# Designing an antibody Fv against a GIY-YIG domain-containing protein

The target is a GIY-YIG domain-containing protein from a Dehalococcoidia bacterium.

Target sequence: MARNVYVLLNFTRKERYYGTTEKPVRQRVKEQRSGGTIAIRHWNWARDDIRYRTLATGLPDSKAIEKAHKLESRKPPKGWKTIQTGGR

Starting Fv, numbered sequentially along its heavy and light chains: VH: EVKLVESGGGLVKPGGSLKLSCAASGFTSSYYYDSWVRQTADKRLEWVASIDTDLFTYYSGSVKGRFTISRDIARNILYLQMSSLRSEDTAMYYCARLTGYRPGVHHWGQGTLVTVSS VL: DVVVTQTPLSLPVSLGDQASISCRSSEVIQDSNGNSYLEWYLQKPGQSPKLLIYKASNRFPGVPDRFSGSGSGTDFTLKISRVEAEDLGVYYCFDTYNEKFKFGGGTKLEIK

Computed backbone of the complex, before any changes:
Amino acid sequence: MARNVYVLLNFTRKERYYGTTEKPVRQRVKEQRSGGTIAIRHWNWARDDIRYRTLATGLPDSKAIEKAHKLESRKPPKGWKTIQTGGR
Amino acid sequence: EVKLVESGGGLVKPGGSLKLSCAASGFTSSYYYDSWVRQTADKRLEWVASIDTDLFTYYSGSVKGRFTISRDIARNILYLQMSSLRSEDTAMYYCARLTGYRPGVHHWGQGTLVTVSS
Amino acid sequence: DVVVTQTPLSLPVSLGDQASISCRSSEVIQDSNGNSYLEWYLQKPGQSPKLLIYKASNRFPGVPDRFSGSGSGTDFTLKISRVEAEDLGVYYCFDTYNEKFKFGGGTKLEIK
């Protein structure tokens, strides 16, 4: 099983979202631009400055999810919020 | 064209366990927010649990710690593992899928009945 | 937690009447783009709920134009301009804004 961990960084709103995917991160981010991720429904992909980075690749599903939640719990940079997701 | 078919319901004693399945077919979206929703005899609808495309899970307070939602992506099957069942878990269980191409549009299955009784 | 309150609980009508059903959320369910993620469903006896309206005011394909949804933020309304026998059943509003979904308690549309 190969699952990647990534982050979306919304510079317009100073919000970050940690996600996982079995697909290439570039492909997953293109899909998210079309909607379907409820936790970031308030983001405006057409107007917001949203960037991404791959943080880890090739993890088992459980390890990728665990890593994403661990990263989610870390204190964000000053002025930023981390979008909180379920699974805890 | 699109279909969701639930299975695995039945009669079970309090404290018991049961695993529900939901087979999905005909969907072309890569964006899924899959949910279990239950309806009790008084016709009230209650959201139970959801799993998103990133495999993050969400639970109502009434089932958290007792139920586990999961998905087999390759087989397009949604699961609900129920444990420590109680009489108040008696309900018709529906699976529902929210797709990313038309936000706010859920597709529902026909339901599978779970009865928790001595 | 968000509470979704639906009124009335029972709505007796004569065929041909206009019907109006209200749904109120304890929190604003509108995103920063102005979208309100509220759905309306009809459940007829022996059937699963069927979608009528999504995003507060959009009719699902195949739904007759006598059904209309309105509202935003916290207050939403479903109207049926001329009730027909096939419209009888239980109506639900469904808040899908957050990851943890909430249903209204239902409104039974029945013959007077």
């Amino acid at each position: 099983m190969a699952r990647n961990v990534y982050v979306l960084l919304n510079f317009t709103r100073k919000e970050r979202y940690y996600g996982t995917t079995e697909k290439p991160v570039r492909q997953r981010v293109k899909e998210q631009r079309s909607g379907g991720t409820i936790a970031i429904r308030h983001w405006n992909w057409a107007r917001d400055d949203i960037r991404y980075r791959t943080l880890a690749t090739g993890l088992p599903d459980s390890k990728a999810i665990e890593k994403a939640h661990k990263l989610e719990s870390r204190k964000p940079p000053k002025g930023w919020k981390t979008i909180q997701t379920g699974g805890r | 064209e699109v279909k969701l078919v639930e299975s695995g319901g039945g009669l079970v004693k309090p404290g018991g366990s049961l695993k529900l399945s939901c087979a999905a077919s005909g969907f072309t979206s890569s964006y899924y927010y899959d949910s279990w929703v239950r309806q009790t005899a008084d016709k009230r609808l209650e959201w139970v649990a959801s799993i998103d495309t990133d495999l993050f899970t969400y639970y109502s307070g009434s089932v958290k710690g007792r139920f586990t939602i999961s998905r087999d992506i390759a087989r397009n099957i949604l699961y609900l593992q129920m444990s420590s069942l109680r009489s108040e878990d008696t309900a018709m269980y529906y699976c529902a899928r929210l797709t990313g191409y038309r936000p706010g549009v859920h597709h529902w299955g026909q339901g599978t009945l779970v009865t928790v009784s001595s | 937690d968000v509470v979704v309150t639906q009124t009335p609980l029972s709505l007796p009508v004569s065929l041909g009447d206009q019907a109006s059903i209200s749904c109120r959320s304890s929190e604003v369910i509108q995103d920063s783009n102005g979208n309100s993620y509220l759905e309306w469903y009809l459940q007829k006896p022996g059937q699963s709920p069927k979608l009528l309206i999504y995003k507060a005011s959009n009719r699902f394909p195949g739904v007759p134009d006598r059904f209309s949804g309105s509202g935003s933020g916290t207050d939403f309304t479903l109207k049926i301009s001329r009730v027909e026998a096939e419209d009888l059943g239980v109506y639900y509003c469904f808040d899908t804004y957050n990851e943890k979904f909430k249903f209204g308690g239902g409104t039974k549309l029945e013959i007077k």

All structures and outcomes here are model predictions, untested by experiment.

## 1. Heavy L98F

Heavy L98, in CDR-H3, rests against target I38. Following L98F, the complex is predicted to be about equally stable. The phenylalanine finds no lasting partner, which suggests that the leucine's contact is dispensable. The starting design remains the baseline.

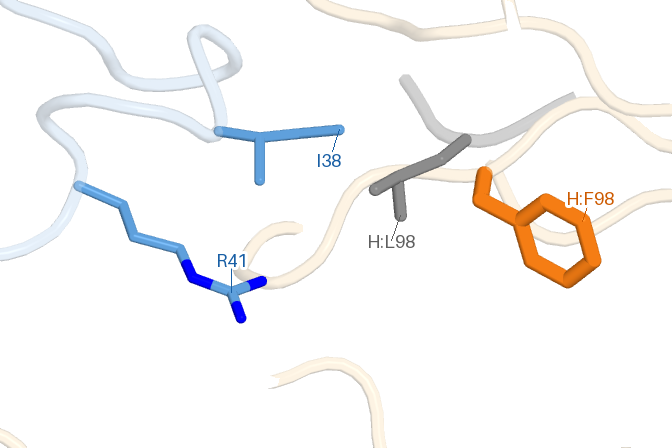
Heavy L98F near target I38 and R41, with the old side chain gray, the new one orange and target residues blue. Here and below, any dashes link polar atoms that lie close in one sampled model; the discussion ignores those that don't recur across predictions.

## 2. Heavy Y58H + light Y97V

Heavy Y58, in CDR-H2, lies against target T85 and G86, while light Y97, in CDR-L3, grazes target I38 and R41. Carrying both replacements, the binder is predicted to bind worse than the baseline. It has no reliable placement on the target. Both side chains shrink, so lost contact surface at either site could be responsible.

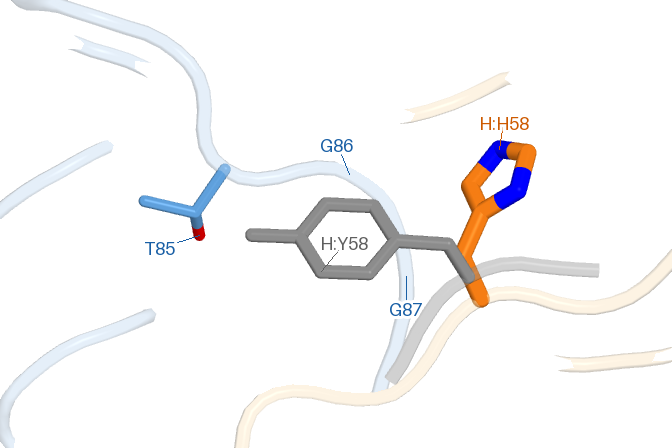
Heavy Y58H beside target T85, G86 and G87.

## 3. Heavy L55Y

Heavy L55, in CDR-H2, sits against target R3 and I65. With L55Y, the modelled complex appears far less stable than the baseline. Its geometry is uncertain, but a site that suits a compact aliphatic side chain may lack room for a phenol ring.

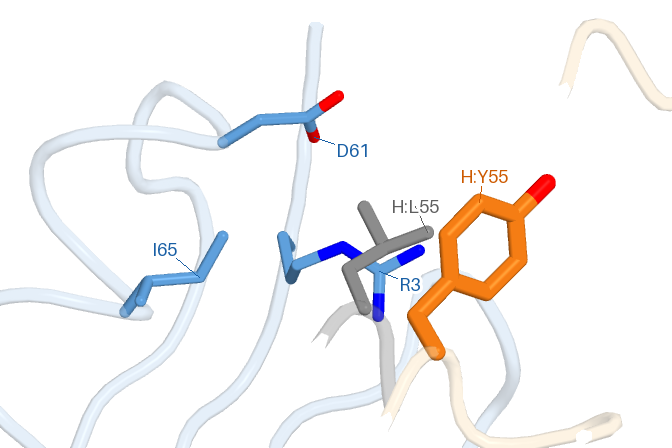
Heavy L55Y, overlaid on the earlier pose, with target R3, D61 and I65.

## 4. Heavy D52N

Heavy D52, in CDR-H2, only brushes target Y17. If D52N is made, binding is expected to be better, and this variant becomes the baseline.

The asparagine is just as peripheral. Elsewhere, heavy L55 gains contact with target D61, while heavy L98 leaves target I38. The hydrogen bonds from heavy D54 to target Y6 and from heavy T57 to target G87 are lost. These contacts do not explain the gain, though removing a negative charge near heavy D54 may ease repulsion within the loop.

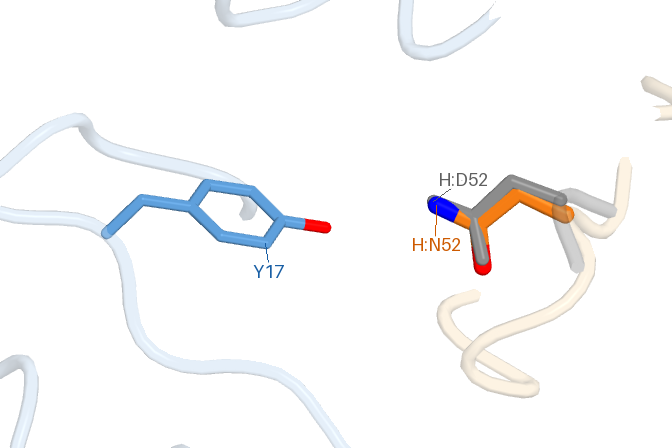
Heavy D52N next to target Y17.

## 5. Light N33S

Light N33, in CDR-L1, hydrogen-bonds to the backbone of target H42. Following N33S, the complex is predicted to be less stable. Serine keeps the bond, but heavy F56 loses contact with target Y18, and light E99 with target I38. Reaching the same partner with a shorter side chain may disturb the fit elsewhere.

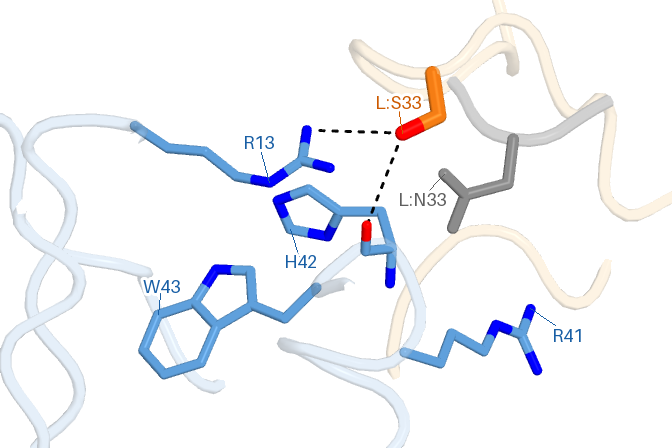
Light N33S with target R13, R41, H42 and W43.

## 6. Heavy L55Y

This replacement returns on the D52N background, where heavy L55 touches target R3, D61 and I65. Carrying L55Y, the binder is predicted to bind far worse than the baseline. Again no dependable arrangement emerges, which supports the idea that tyrosine fits this site poorly.

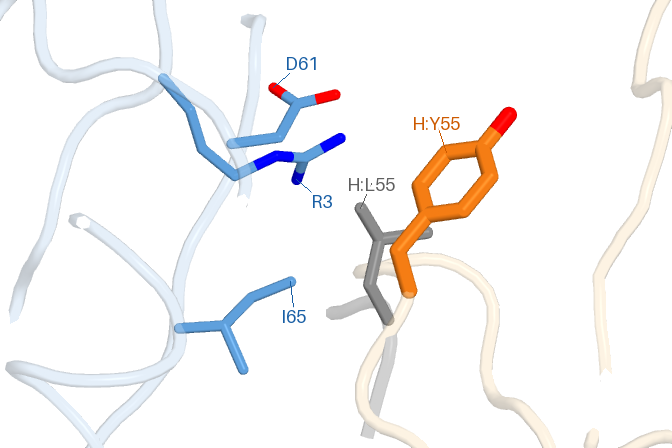
Heavy L55Y among target R3, D61 and I65.

## 7. Heavy G100L

Heavy G100, in CDR-H3, skims the target loop at S34, G35 and G36. With G100L, the modelled complex appears far less stable than the baseline. The leucine's contacts cannot be established. Its branched side chain may crowd the target loop, or CDR-H3 may lose a conformation that glycine allows.

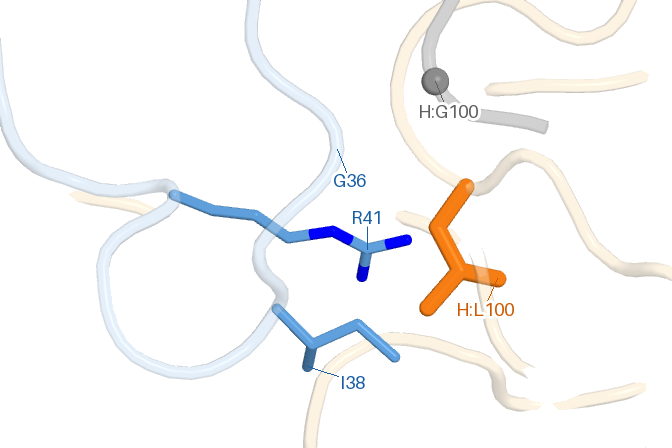
Heavy G100L, overlaid on the earlier pose, with target G36, I38 and R41.

## 8. Light Y37R + T96V

Both residues engage target R41: light Y37, in CDR-L1, leans on it, and light T96, in CDR-L3, makes a backbone hydrogen bond to it. If Y37R + T96V is made, binding is expected to be far poorer. No clear binding mode remains. Placing one arginine beside another plausibly causes repulsion, although the valine may also contribute.

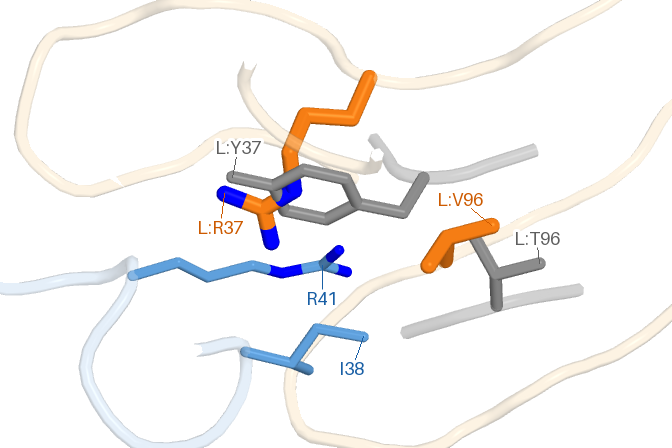
Light Y37R + T96V near target I38 and R41.

## 9. Heavy D54E + Y101T

Heavy D54, in CDR-H2, forms a salt bridge with target R28 and hydrogen-bonds to target Y17 and, through its backbone, T20. Heavy Y101, in CDR-H3, touches target S34. Following D54E + Y101T, the complex is predicted to be more stable, and both replacements join the baseline.

Glutamate gives up the salt bridge but keeps the hydrogen bonds, adds one to target Y6 and settles against Y17 and T20. Heavy T101 has no persistent contact. Heavy Y33 gains a hydrogen bond to the backbone of target I38, and heavy F56 loses target Y18. The longer acid may reach the target's tyrosine hydroxyls more easily, but its effect cannot be separated from that of Y101T.

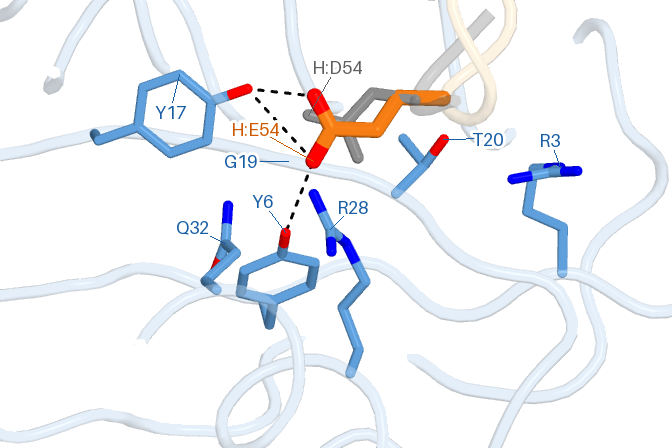
Heavy D54E with target Y6, Y17, T20, R28 and their neighbors.

## 10. Light Y37T

Light Y37 still lies against target R41. Carrying Y37T, the binder is predicted to bind far worse than the baseline. Its position on the target becomes uncertain. Threonine adds no charge, so losing the aromatic ring, a good partner for arginine's flat, cationic head, could explain both this result and variant 8.

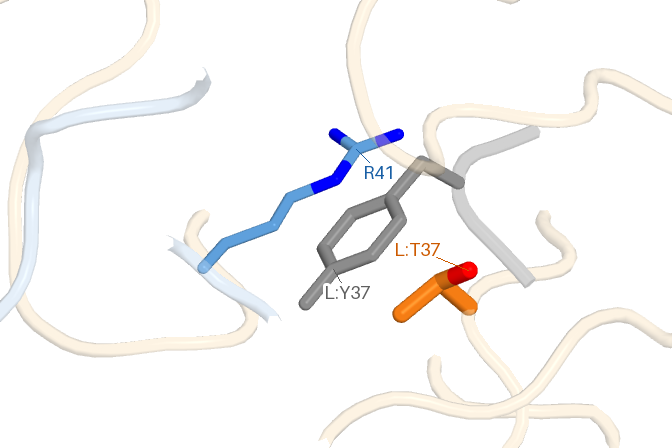
Light Y37T beside target R41.

## 11. Light T96S

Light T96 hydrogen-bonds to target R41 through its backbone. With T96S, the modelled complex appears less stable than the baseline.

That bond survives. Heavy E54 gains contact with target G19 and heavy Y58 bonds to the backbone of target T85, but heavy Y33 loses its bond to target I38. Threonine's branching may help hold CDR-L3 in shape, so a side chain can matter even where the backbone makes the contact.

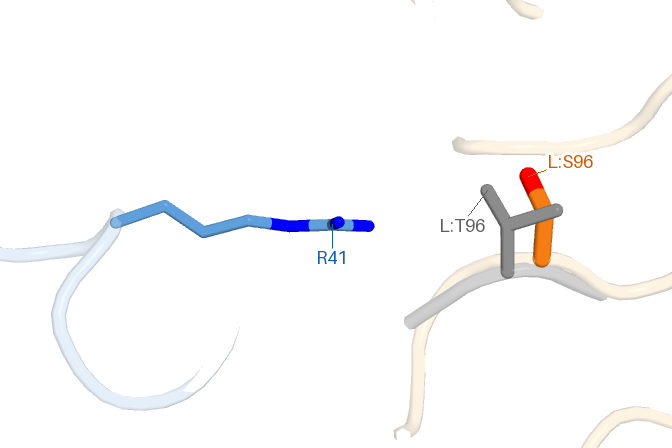
Light T96S beside target R41.

## 12. Heavy G100F + light T96S

Heavy G100 lightly meets target S34, G35 and G36, and light T96 bonds to target R41. If both replacements are made, binding is expected to be far poorer. The structure is too uncertain to assign contacts. T96S is already unfavorable alone, and the larger drop suggests that phenylalanine adds a cost in this combination.

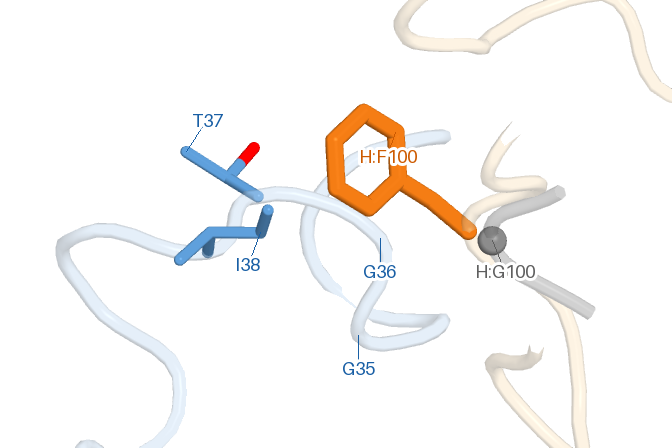
Heavy G100F, overlaid on the earlier pose, with target G35, G36, T37 and I38.

## 13. Heavy E54D + F56Y

Heavy E54 hydrogen-bonds to target Y6, Y17 and T20. Heavy F56, also in CDR-H2, nestles among target G19, T20, I65, A68, H69 and T85. Following E54D + F56Y, the complex is predicted to be far less stable.

Aspartate recovers the salt bridge to target R28 and loses Y6. Tyrosine bonds to the backbone of target Y18 but loses contact with T20 and I65. Since earlier baselines tolerate aspartate, the likelier problem is a hydroxyl forced into a snug, largely nonpolar pocket, though neither replacement is tested alone.

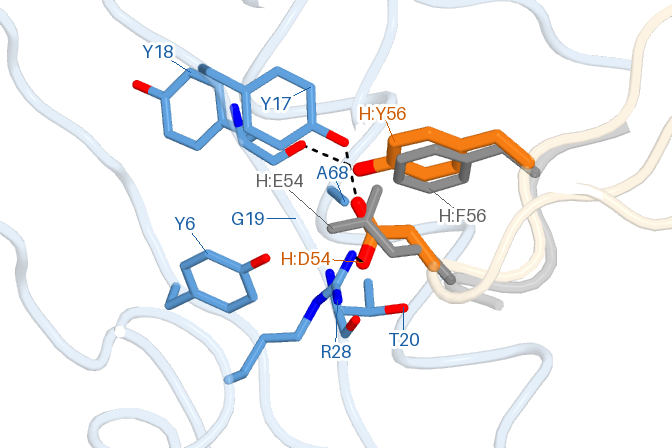
Heavy E54D + F56Y with target Y6, Y17, Y18, G19, T20, R28 and A68.

## 14. Heavy Y58W

In the baseline, heavy Y58 rests on target G86. Carrying Y58W, the binder is predicted to bind far worse. No trustworthy placement results. Together with the histidine in variant 2, this suggests that the glycine-rich target loop suits tyrosine's particular size and shape, and that aromatic character alone is insufficient.

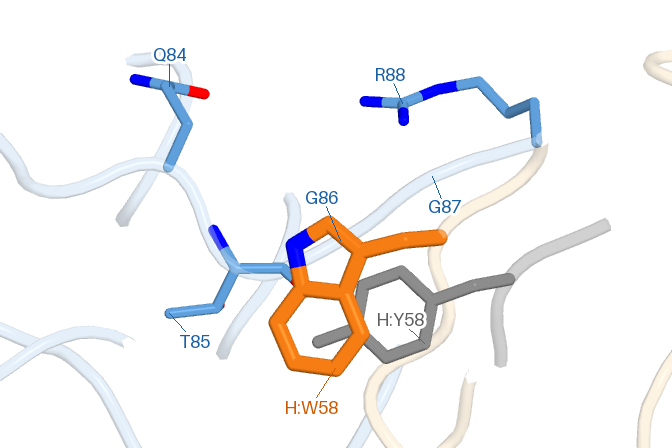
Heavy Y58W along target Q84 to R88.

## 15. Light S32G + T96S

Light S32, in CDR-L1, is in marginal contact with target R13 and H42, and light T96 bonds to target R41. With S32G + T96S, the modelled complex appears far less stable than the baseline. Its contacts are unresolved. The loss exceeds that of T96S alone, perhaps because glycine loosens CDR-L1.

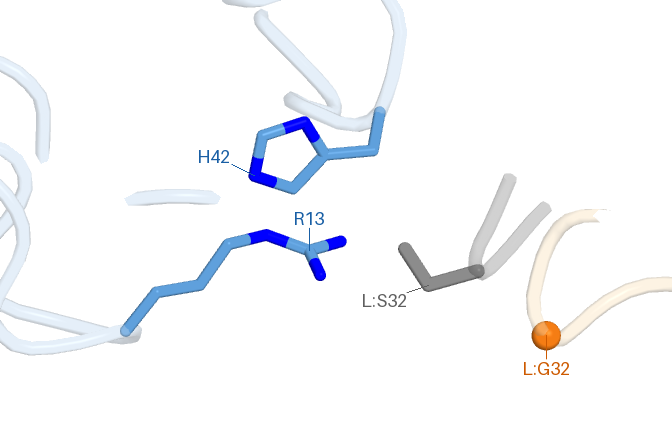
Light S32G, overlaid on the earlier pose, with target R13 and H42.

## 16. Heavy R102K + light T96S

Heavy R102, in CDR-H3, has no regular partner on the target, while light T96 bonds to target R41. If both replacements are made, binding is expected to be far poorer. Lysine likewise finds no partner and serine keeps the backbone bond, yet the binder shifts on the target. The local contacts do not account for the loss, which may reflect altered loop shapes.

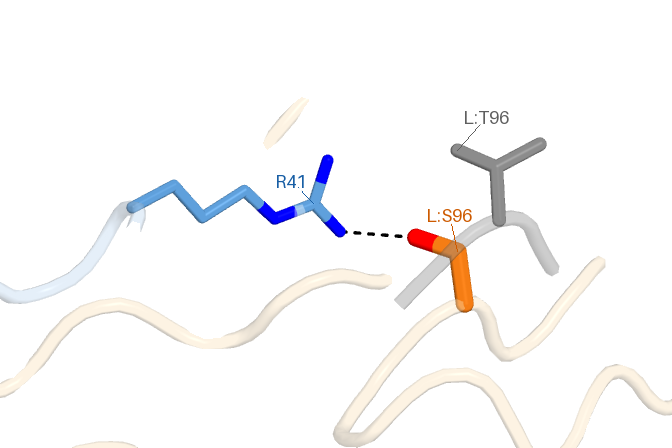
Light T96S with target R41.

## 17. Heavy G100F + light F60A

Heavy G100 skims target S34, G35 and G36, and light F60, in CDR-L2, makes no sustained target contact. Following G100F + F60A, the complex is predicted to be more stable, and this variant becomes the baseline.

Heavy F100 now lies against target I38, while light A60 remains unengaged. Heavy E54 gains contact with target G19 and a hydrogen bond to Q32, and heavy Y58 bonds to the backbone of target T85. Covering the hydrophobic isoleucine plausibly helps, but larger residues at heavy 100 fare badly in variants 7 and 12, which both retain light F60. The alanine may let CDR-H3 accommodate the ring, although neither replacement can be credited alone.

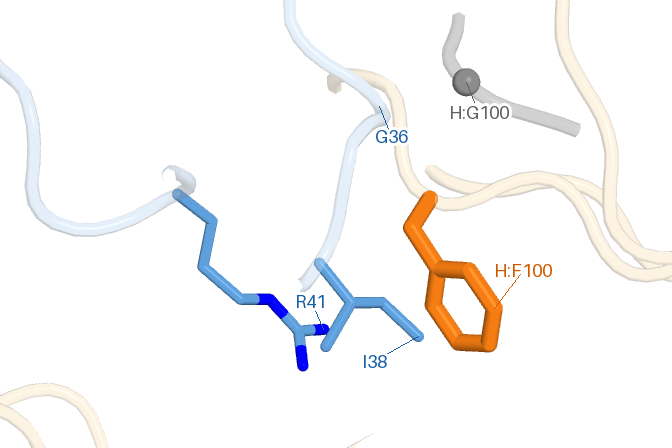
Heavy G100F, with the old binder overlaid on the new pose, near target G36, I38 and R41.

## 18. Heavy T57L + Y58D

Heavy T57 hydrogen-bonds to the backbone of target R88. Heavy Y58 covers target T85, G86 and G87 and bonds to the T85 backbone. Carrying T57L + Y58D, the binder is predicted to bind far worse than the baseline. It cannot be placed with any certainty. Removing the threonine hydroxyl and the tyrosine ring probably undoes the grip on this target loop.

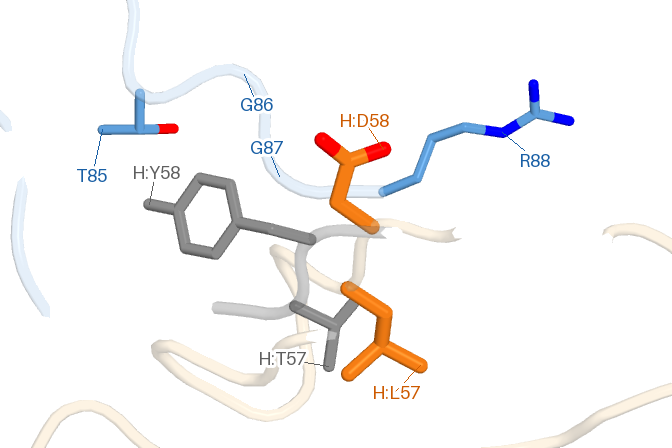
Heavy T57L + Y58D, overlaid on the earlier pose, with target T85 to R88.

## What the target wants from a binder

The best design is variant 17, which carries heavy D52N + D54E + G100F + Y101T and light F60A. It is predicted to bind far better than the start, with a confidently modelled interface.

Final sequence: VH: EVKLVESGGGLVKPGGSLKLSCAASGFTSSYYYDSWVRQTADKRLEWVASINTELFTYYSGSVKGRFTISRDIARNILYLQMSSLRSEDTAMYYCARLTFTRPGVHHWGQGTLVTVSS VL: DVVVTQTPLSLPVSLGDQASISCRSSEVIQDSNGNSYLEWYLQKPGQSPKLLIYKASNRAPGVPDRFSGSGSGTDFTLKISRVEAEDLGVYYCFDTYNEKFKFGGGTKLEIK

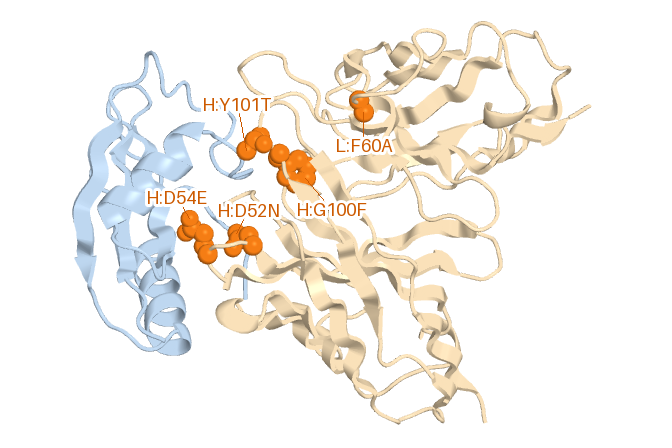
The final complex, with the target pale blue, the binder pale orange and side chains that differ from the start as orange spheres.

The predictions favor an interface built around CDR-H2. Heavy 55 suits a leucine against target R3, D61 and I65, and heavy 56 a phenylalanine in the pocket by target I65, A68 and H69. Heavy T57 and Y58 supply hydroxyls and a flat ring for the backbone of target T85 to R88. Neutral asparagine is preferred to aspartate at heavy 52. At heavy 54, a glutamate reaching target Y6 and Q32 is favored, at least alongside heavy T101.

A second patch centers on target I38 and R41. Here the predictions favor aromatic cover for I38 from heavy Y33, light F101 and heavy F100, the last paired with light A60. For R41 they favor the ring of light Y37 and the backbone of light T96, with light N33 holding the neighboring target H42.

They disfavor tyrosine at heavy 55 and probably 56, departures from tyrosine at heavy 58 or light 37, and bulk at heavy 100 while light F60 remains. Serine at light 33 or 96 is also best avoided, since predicted binding weakens even though the local hydrogen bond survives.